Designing a minibinder against a zinc-binding protein from Acetobacterium

The target is a zinc-binding protein from Acetobacterium: MILDKIGIISCSGEECLGGTISRLAVRKMMEELKPGMVSTLCLPLFIAGDGGEREFAEKYPTIAVDGCSKCCAKRAIEKYSNKVAGSVDVAEIIGAEIALEKPLSTRNLTTEHMEYVKKTADKTCEIFDEILAKSV

The starting minibinder is: GKLYERIKISPKNIKEDIKKVYEVIKKRYKDRPLFPEFEKKVKELLKKPDDRMAVHLLVVMIKKYLGKGKAEQDKDGYVNIYDN

Predicted starting complex, target first:
Amino acid sequence: MILDKIGIISCSGEECLGGTISRLAVRKMMEELKPGMVSTLCLPLFIAGDGGEREFAEKYPTIAVDGCSKCCAKRAIEKYSNKVAGSVDVAEIIGAEIALEKPLSTRNLTTEHMEYVKKTADKTCEIFDEILAKSV
Amino acid sequence: GKLYERIKISPKNIKEDIKKVYEVIKKRYKDRPLFPEFEKKVKELLKKPDDRMAVHLLVVMIKKYLGKGKAEQDKDGYVNIYDN
Repeated sequence: MILDKIGIISCSGEECLGGTISRLAVRKMMEELKPGMVSTLCLPLFIAGDGGEREFAEKYPTIAVDGCSKCCAKRAIEKYSNKVAGSVDVAEIIGAEIALEKPLSTRNLTTEHMEYVKKTADKTCEIFDEILAKSV
Repeated sequence: GKLYERIKISPKNIKEDIKKVYEVIKKRYKDRPLFPEFEKKVKELLKKPDDRMAVHLLVVMIKKYLGKGKAEQDKDGYVNIYDN
């Protein structure tokens, strides 16, 4: 059966740079890299117990894009819904110490921050395309 | 790969435009060993409701069954088909 939806949950934390990078990477996918193809889920709503978010992740392959090694999005999906179809940890991409830095203003993101966003988005797109390739 | 044909994908006519891409691919690549499997998957794709992912799935299917470098989706909303 041909797959028609893939979910993505990013980190909702504001306490670390990795969380900010994860959200910006998914935003880049929504707006630029995979327009109209991404179904984002809300991690706080998922954890609070919303049946709709949890049912989506049970029914459709879902990727966790976590801001650090605590992997909150991955753990939430696997606890309540299904095994993740993919897992991205920003800390593995940019380094654990960098991912745990306090976030700076998003008004003035540096070229280095945008490189982190690009690397994270590109990795997530690779996983997205692998999921699609297996389904066809 | 040399550009063979370029097909605009309209958001309002996705299925019809997928059919156009399929016909060009069929004309150029029907002799590939896995073309029958590709054709079967396109028929499945066309039975589903309009899906914003459908064009991307078509390009993924072309790569999987017919080979790399035969088609791509560009930023301007076209599917580019190559003579490769």

Every structure and every effect on binding described here comes from a computer's prediction of the interface, and none has been measured.

Where does the D50N mutant stand relative to the starting design, our first baseline, in predicted binding? About level with it. Binder Asp50 lies in a loop and makes no lasting contact with the target, and neither does the asparagine that replaces it. Removing the negative charge seems to matter little in this setting, and the baseline stays as it is.

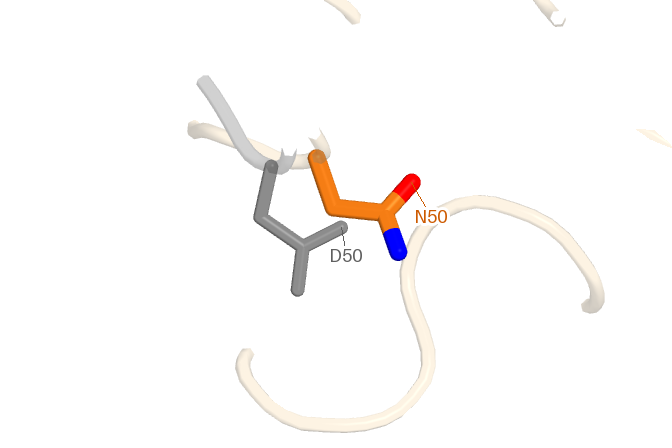
Close-up of D50N, with the old side chain in gray and the new one in orange; target residues, blue when shown, are too distant to appear. Throughout, dashed lines are the polar contacts of just the one model drawn; the text counts only contacts that most of the models share.

Does P49K undermine what the baseline already does well? No, it builds on it, and predicted binding improves. Neither proline nor lysine at this binder loop position touches the target consistently, so the contacts do not explain the gain. Proline restricts the backbone, and replacing it may let the loop settle differently. P49K joins the baseline.

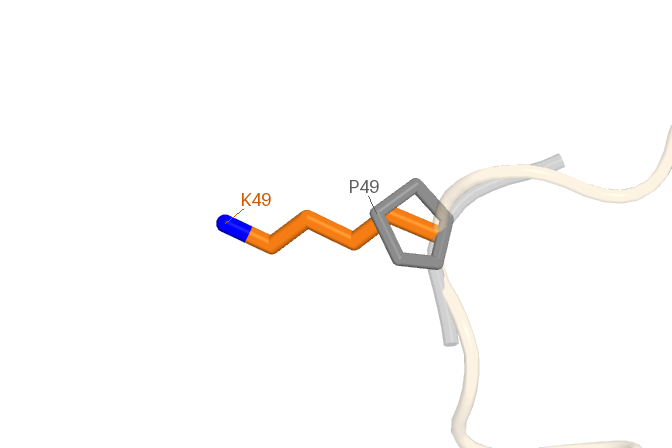
Close-up of P49K, with no target residue near enough to draw.

Is the mutant with R52L and V60T predicted to be a stronger or weaker binder than the baseline? Weaker. Both swaps are in the binder's third helix. Arg52 sits near the similarly positive target Lys5, whereas the neutral Leu52 only grazes target Pro35 and Gly36. Val60 rests against target Ala133, and Thr60 also reaches target Val136. Meanwhile, the salt bridge to target Asp4 passes from binder Lys48 to binder Lys49. Relieving a repulsion would normally help, so these contacts give no clear reason for the decline. Neither swap is kept.

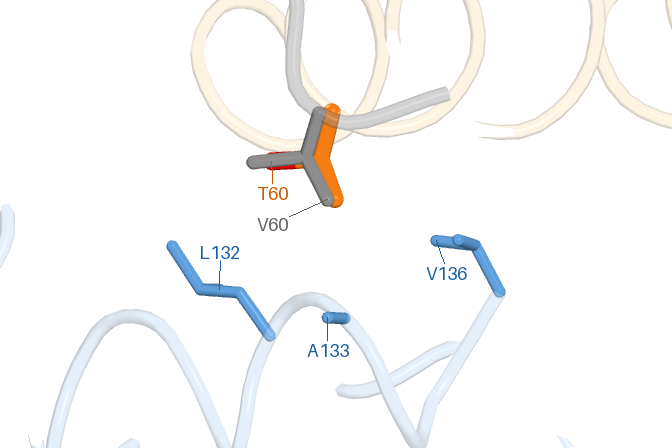
V60T beside target Leu132, Ala133 and Val136.

How does predicted affinity change with D50N and V60T together? It falls. In the current baseline, binder Asp50 does meet the target, forming a salt bridge with Lys5 while lying against the like-charged Asp4. Asn50 gives up these contacts, and Thr60 touches target Leu132 and Val136 as well as Ala133. Binder Lys49 again takes over the bridge to target Asp4. Losing the bridge to target Lys5 may contribute, but the two swaps cannot be separated here, and both are dropped.

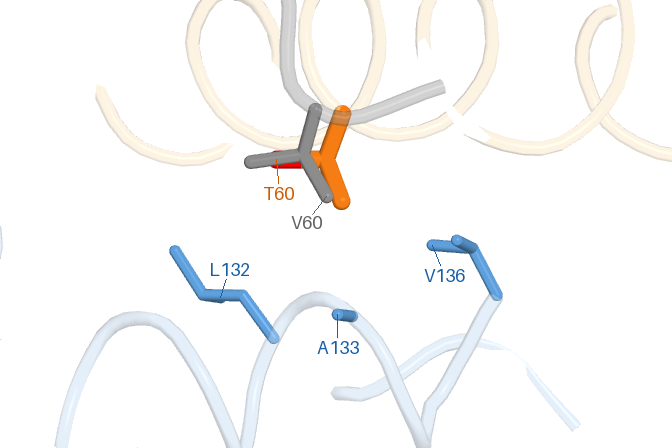
V60T with target Leu132, Ala133 and Val136 around it.

Do L45F and V60W give the target a stronger predicted partner than the baseline? No, a far weaker one. In the baseline, Leu45 in the second helix lies against target Ile2, and Val60 against target Ala133. The mutant cannot be placed reliably on the target, so there are no new contacts to examine. Both swaps bring in larger aromatic side chains, and one or both may be too bulky. The baseline stands.

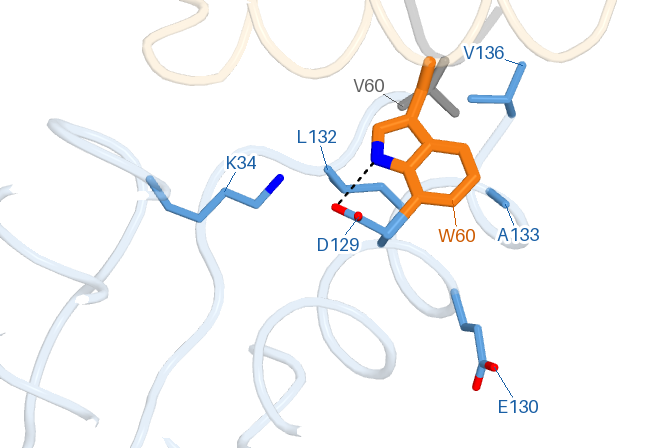
V60W among target Lys34, Asp129, Glu130, Leu132, Ala133 and Val136.

What do R52L and H56A do to predicted affinity? They raise it. Leu52 removes the positive charge beside target Lys5 and settles against target Gly36. Binder His56 hydrogen-bonds to target Lys34 and Asp129 and touches target Met37 and Leu132, while the small Ala56 keeps only the Met37 contact. Binder Lys49 also gains a contact with target Ile2, plus a salt bridge and a backbone hydrogen bond to target Asp4, as binder Lys41 and Lys48 lose contacts.

Giving up hydrogen bonds, then, need not be costly, perhaps because exposed polar groups bond just as well to water. R52L and the Lys49 shift also appeared in a losing mutant, so context seems to matter and the credit belongs to the pair. Both swaps enter the baseline.

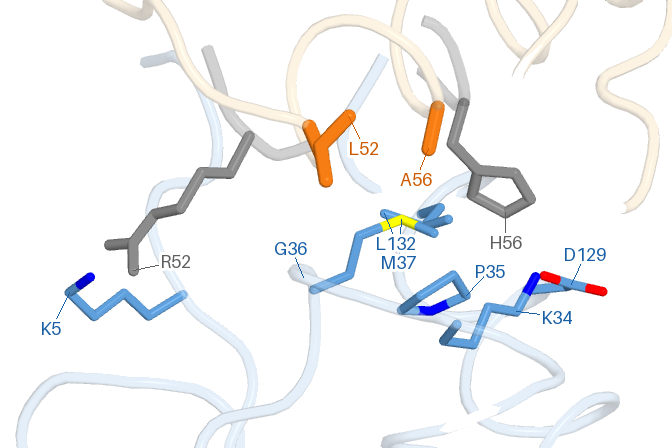
H56A and R52L with target Lys5, Lys34, Pro35, Gly36, Met37, Asp129 and Leu132.

Where does the mutant with A56N and K70R stand against this baseline in predicted binding? Far behind it. Asn56 keeps the contact with target Met37, touches target Leu132 and restores a hydrogen bond to target Lys34. Binder Lys64 and Tyr65 gain hydrogen bonds too, while Val60 loses touch with target Val136. Binder position 70, in a loop, has no regular partner either way. The added contacts do not explain so large a drop, although position 56 may suit a small nonpolar residue better than a larger polar one. Both swaps are discarded.

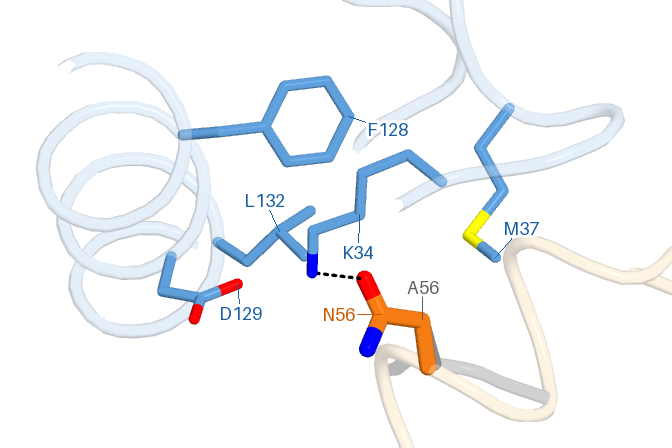
A56N near target Lys34, Met37, Phe128, Asp129 and Leu132.

Do K2R and L57I undermine the baseline's predicted hold on the target? Yes, they weaken it. Binder position 2, in the first strand, makes no lasting contact as lysine or arginine. In the third helix, Leu57 presses on target Leu132, whereas Ile57 merely brushes target Ile2, Leu3, Leu132 and Val136. Isoleucine branches closer to the backbone and may fit this hydrophobic patch less snugly, though the swap is not tested alone. Despite a new contact between binder Met53 and target Phe128, the mutant is set aside.

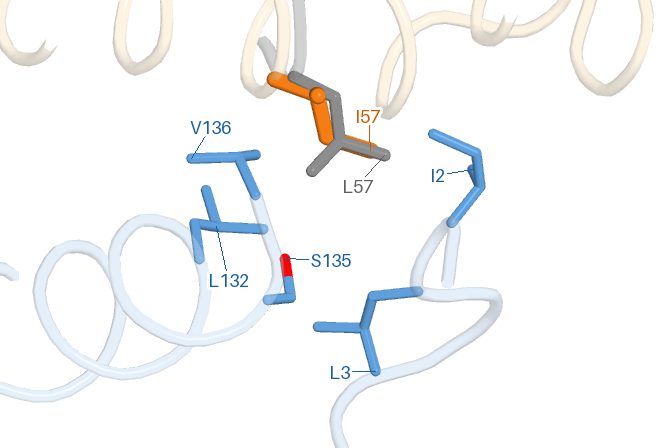
L57I facing target Ile2, Leu3, Leu132, Ser135 and Val136.

Is the mutant with M53H and K64G expected to bind more strongly or more weakly than the baseline? Far more weakly, and no dependable bound arrangement emerges. Binder Met53 normally nestles against target Lys5, Ile6 and Met37, while Lys64 lies along target Val136 and hydrogen-bonds to its backbone. Histidine is more rigid and polar than methionine, and glycine both removes a side chain and tends to destabilize a helix. Either swap could disrupt the third helix's grip, and neither is kept.

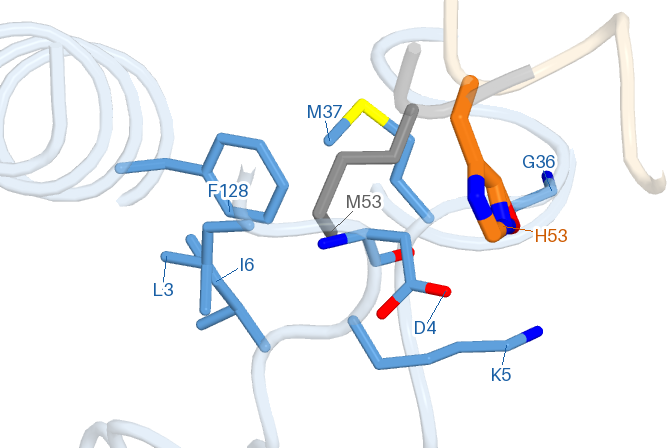
M53H amid target Leu3, Asp4, Lys5, Ile6, Gly36, Met37 and Phe128.

What change in predicted affinity follows from L45M and L52S? It falls. Met45 touches target Ile2 just as Leu45 does, but Ser52 trades leucine's packing against target Gly36 for glancing contacts with target Asp4, Lys5, Gly36 and Met37. Binder Lys49 lets go of target Ile2 and Asp4, while binder Lys48 and Asp50 form salt bridges with target Asp4 and Lys5, respectively. Looser packing at position 52 is a plausible cause, though L45M may share the blame. The baseline is unchanged.

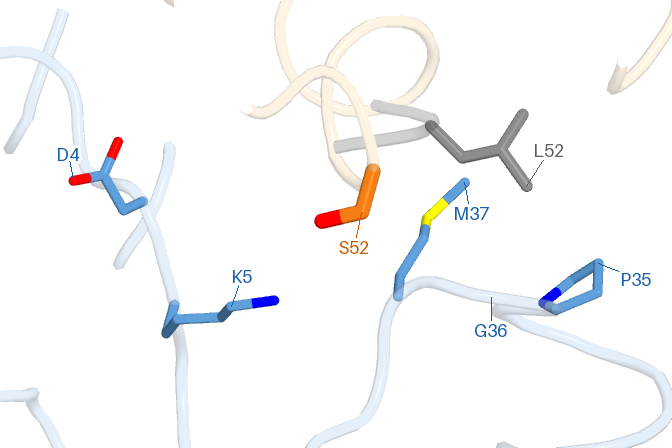
L52S next to target Asp4, Lys5, Pro35, Gly36 and Met37.

Do K48S and V60T offer the target a stronger partner than the baseline? Yes, the prediction is for a stronger one. In the second helix, Lys48 leans on target Ile2, which the shorter Ser48 hardly reaches. Thr60, similar in shape to valine, keeps the same contacts with target Leu132, Ala133 and Val136. The new contacts appear elsewhere: binder Glu44 hydrogen-bonds to the backbone of target Met1, Tyr65 meets target Val136, and Met53 exchanges target Lys5 for Phe128.

This suggests a small reseating of the binder. Since V60T was part of two losing mutants, threonine cannot be called better in itself, and K48S is not tested alone. The two enter the baseline together.

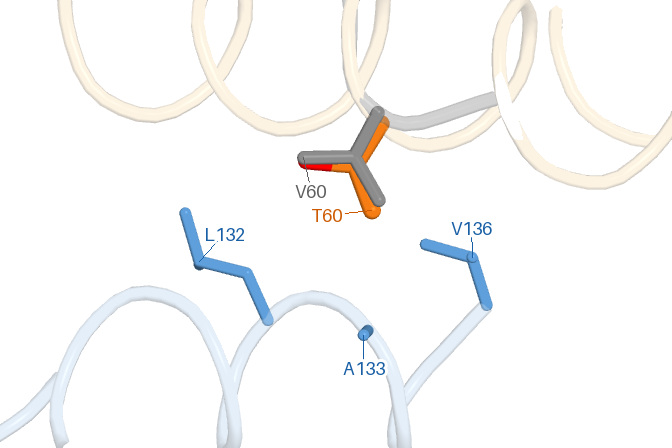
V60T against target Leu132, Ala133 and Val136.

What does E37K do to predicted affinity? It leaves it about the same. This position in the binder's second helix has no steady partner on the target with either charge. Binder Tyr65 gains a hydrogen bond to the backbone of target Val136, but without evident benefit, and the swap is not carried forward.

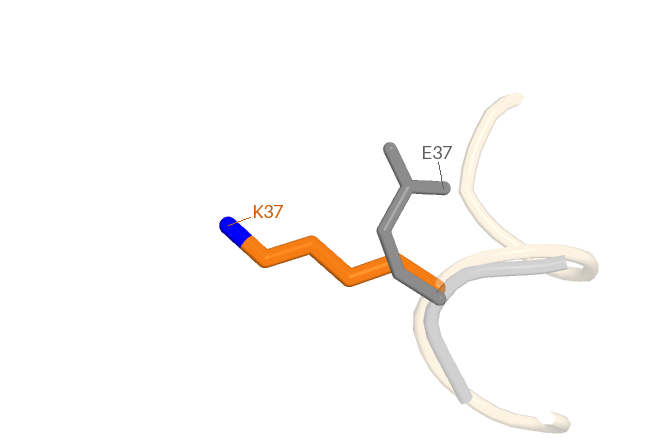
Close-up of E37K, with no target residue within drawing range.

Where does K40E stand relative to the baseline in modelled binding? Roughly level. This charge reversal in the second helix runs in the opposite direction, and neither Lys40 nor Glu40 engages the target, which probably explains the indifference. The baseline keeps Lys40.

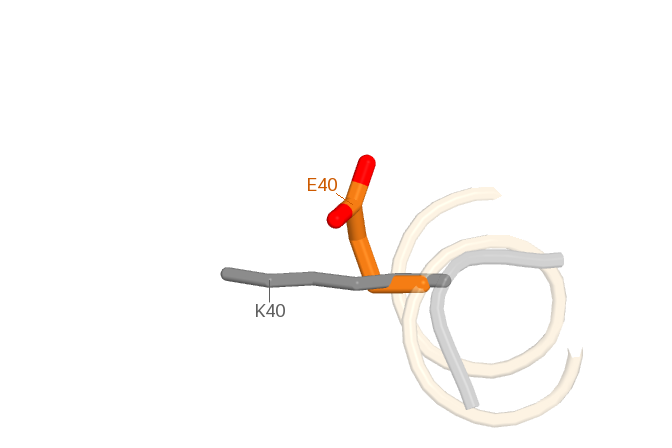
Close-up of K40E, with no target residue close enough to show.

Does E5K undermine the baseline's predicted binding? No, it keeps pace. Binder position 5, in the first strand, makes no lasting target contact as glutamate or lysine. Binder Met53 regains its contact with the target's Lys5, to no clear effect, and the swap is left out.

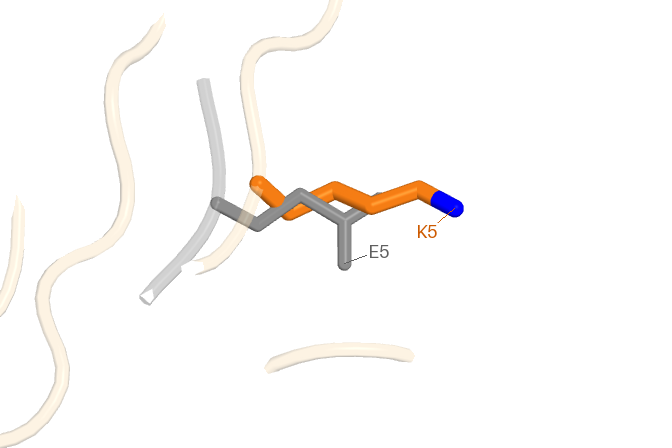
Close-up of E5K, with the target too distant to be drawn.

Is the mutant with S48W and Y65I a stronger or weaker predicted binder than the baseline? Much weaker. For all its size, Trp48 only skims target Ile2, as serine does. In the third helix, Ile65 loses the contact that tyrosine makes with target Val136. Binder Glu44 also loses its hydrogen bond to target Met1, and Met53 parts from target Phe128, although Lys64 gains a bond to the backbone of target Ala133. The contacts that arrived with K48S and V60T are thus undone, which may explain the drop without showing which swap causes it. Both are rejected.

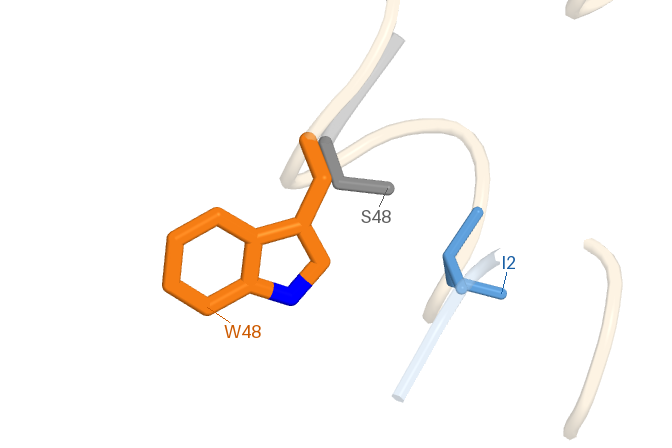
S48W alongside target Ile2.

How does predicted affinity respond to I25V and K47S? It holds about steady. These swaps shorten side chains in the binder's first and second helices, and neither position contacts the target consistently before or after. The pair appears tolerated but is not adopted.

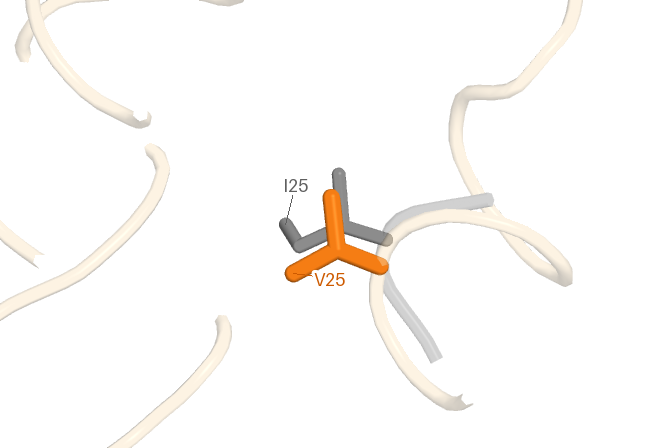
Close-up of I25V, with no target residue near enough to appear.

Do E44K and L57V give the target a stronger predicted partner than the baseline? No, a far weaker one. Binder Glu44 hydrogen-bonds to the backbone of target Met1 and rests on target Ile2, whereas Lys44 loses the bond and scarcely reaches Ile2. Leu57 sits against target Leu3 and Leu132, while the shorter Val57 only grazes them and target Val136. Both sites loosen, so either could be responsible, though the result echoes the earlier mutant with isoleucine at position 57. Neither swap is kept.

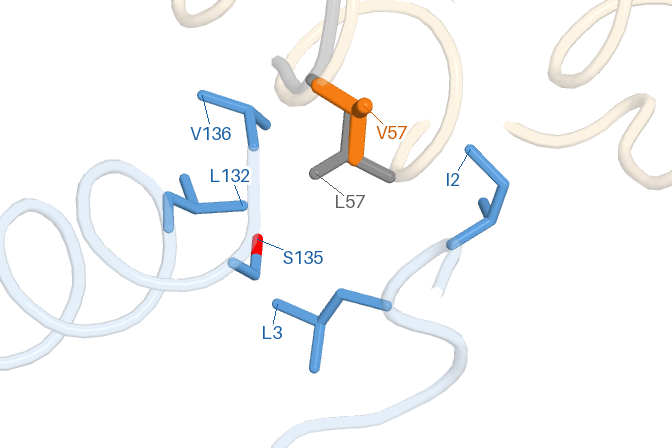
L57V opposite target Ile2, Leu3, Leu132, Ser135 and Val136.

The best design overall carries K48S, P49K, R52L, H56A and V60T. It is predicted to bind far better than the starting design, and its interface is modelled with confidence.

Its sequence is: GKLYERIKISPKNIKEDIKKVYEVIKKRYKDRPLFPEFEKKVKELLKSKDDLMAVALLVTMIKKYLGKGKAEQDKDGYVNIYDN

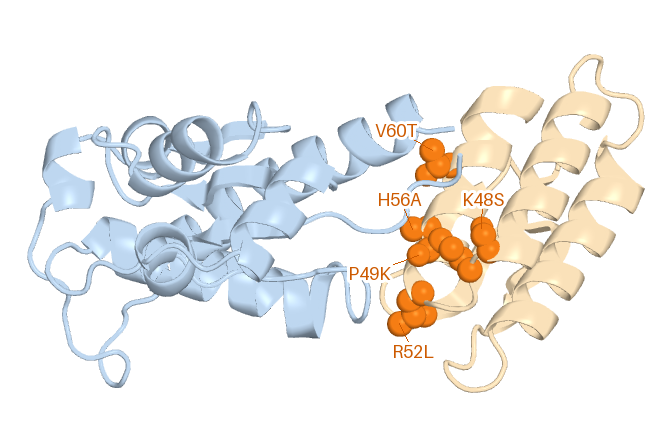
The whole final complex, with the target in pale blue, the binder in pale orange and the side chains that differ from the start as orange spheres.

For this target, the predictions favor a largely hydrophobic face on the binder's third helix. Leu52 covers target Gly36 and Met37, the flexible Met53 reaches target Ile6, Met37 and Phe128, and a small Ala56 sits against target Met37. Leu57 spans target Leu3 and Leu132, and a compact Thr60 meets target Leu132, Ala133 and Val136. Binder Met61, Lys64 and Tyr65 gather their long side chains around target Val136, with the lysine bonding to its backbone.

At the target's N-terminal end, the favored arrangement has binder Leu45 on target Ile2, Glu44 bonded to the backbone of target Met1, and Lys49 paired with target Asp4, beside a small Ser48. The swaps tried at binder positions 5, 25, 37, 40 and 47, which lack steady contacts, make little difference.

The predictions disfavor mutants with bulky aromatics at binder positions 45, 48 or 60, serine at 52, histidine at 53, asparagine at 56, or isoleucine or valine at 57, as well as those that give up Glu44, Lys64 or Tyr65. Each of these warnings comes from paired swaps, so it marks a likely risk and leaves the individual cause unproven.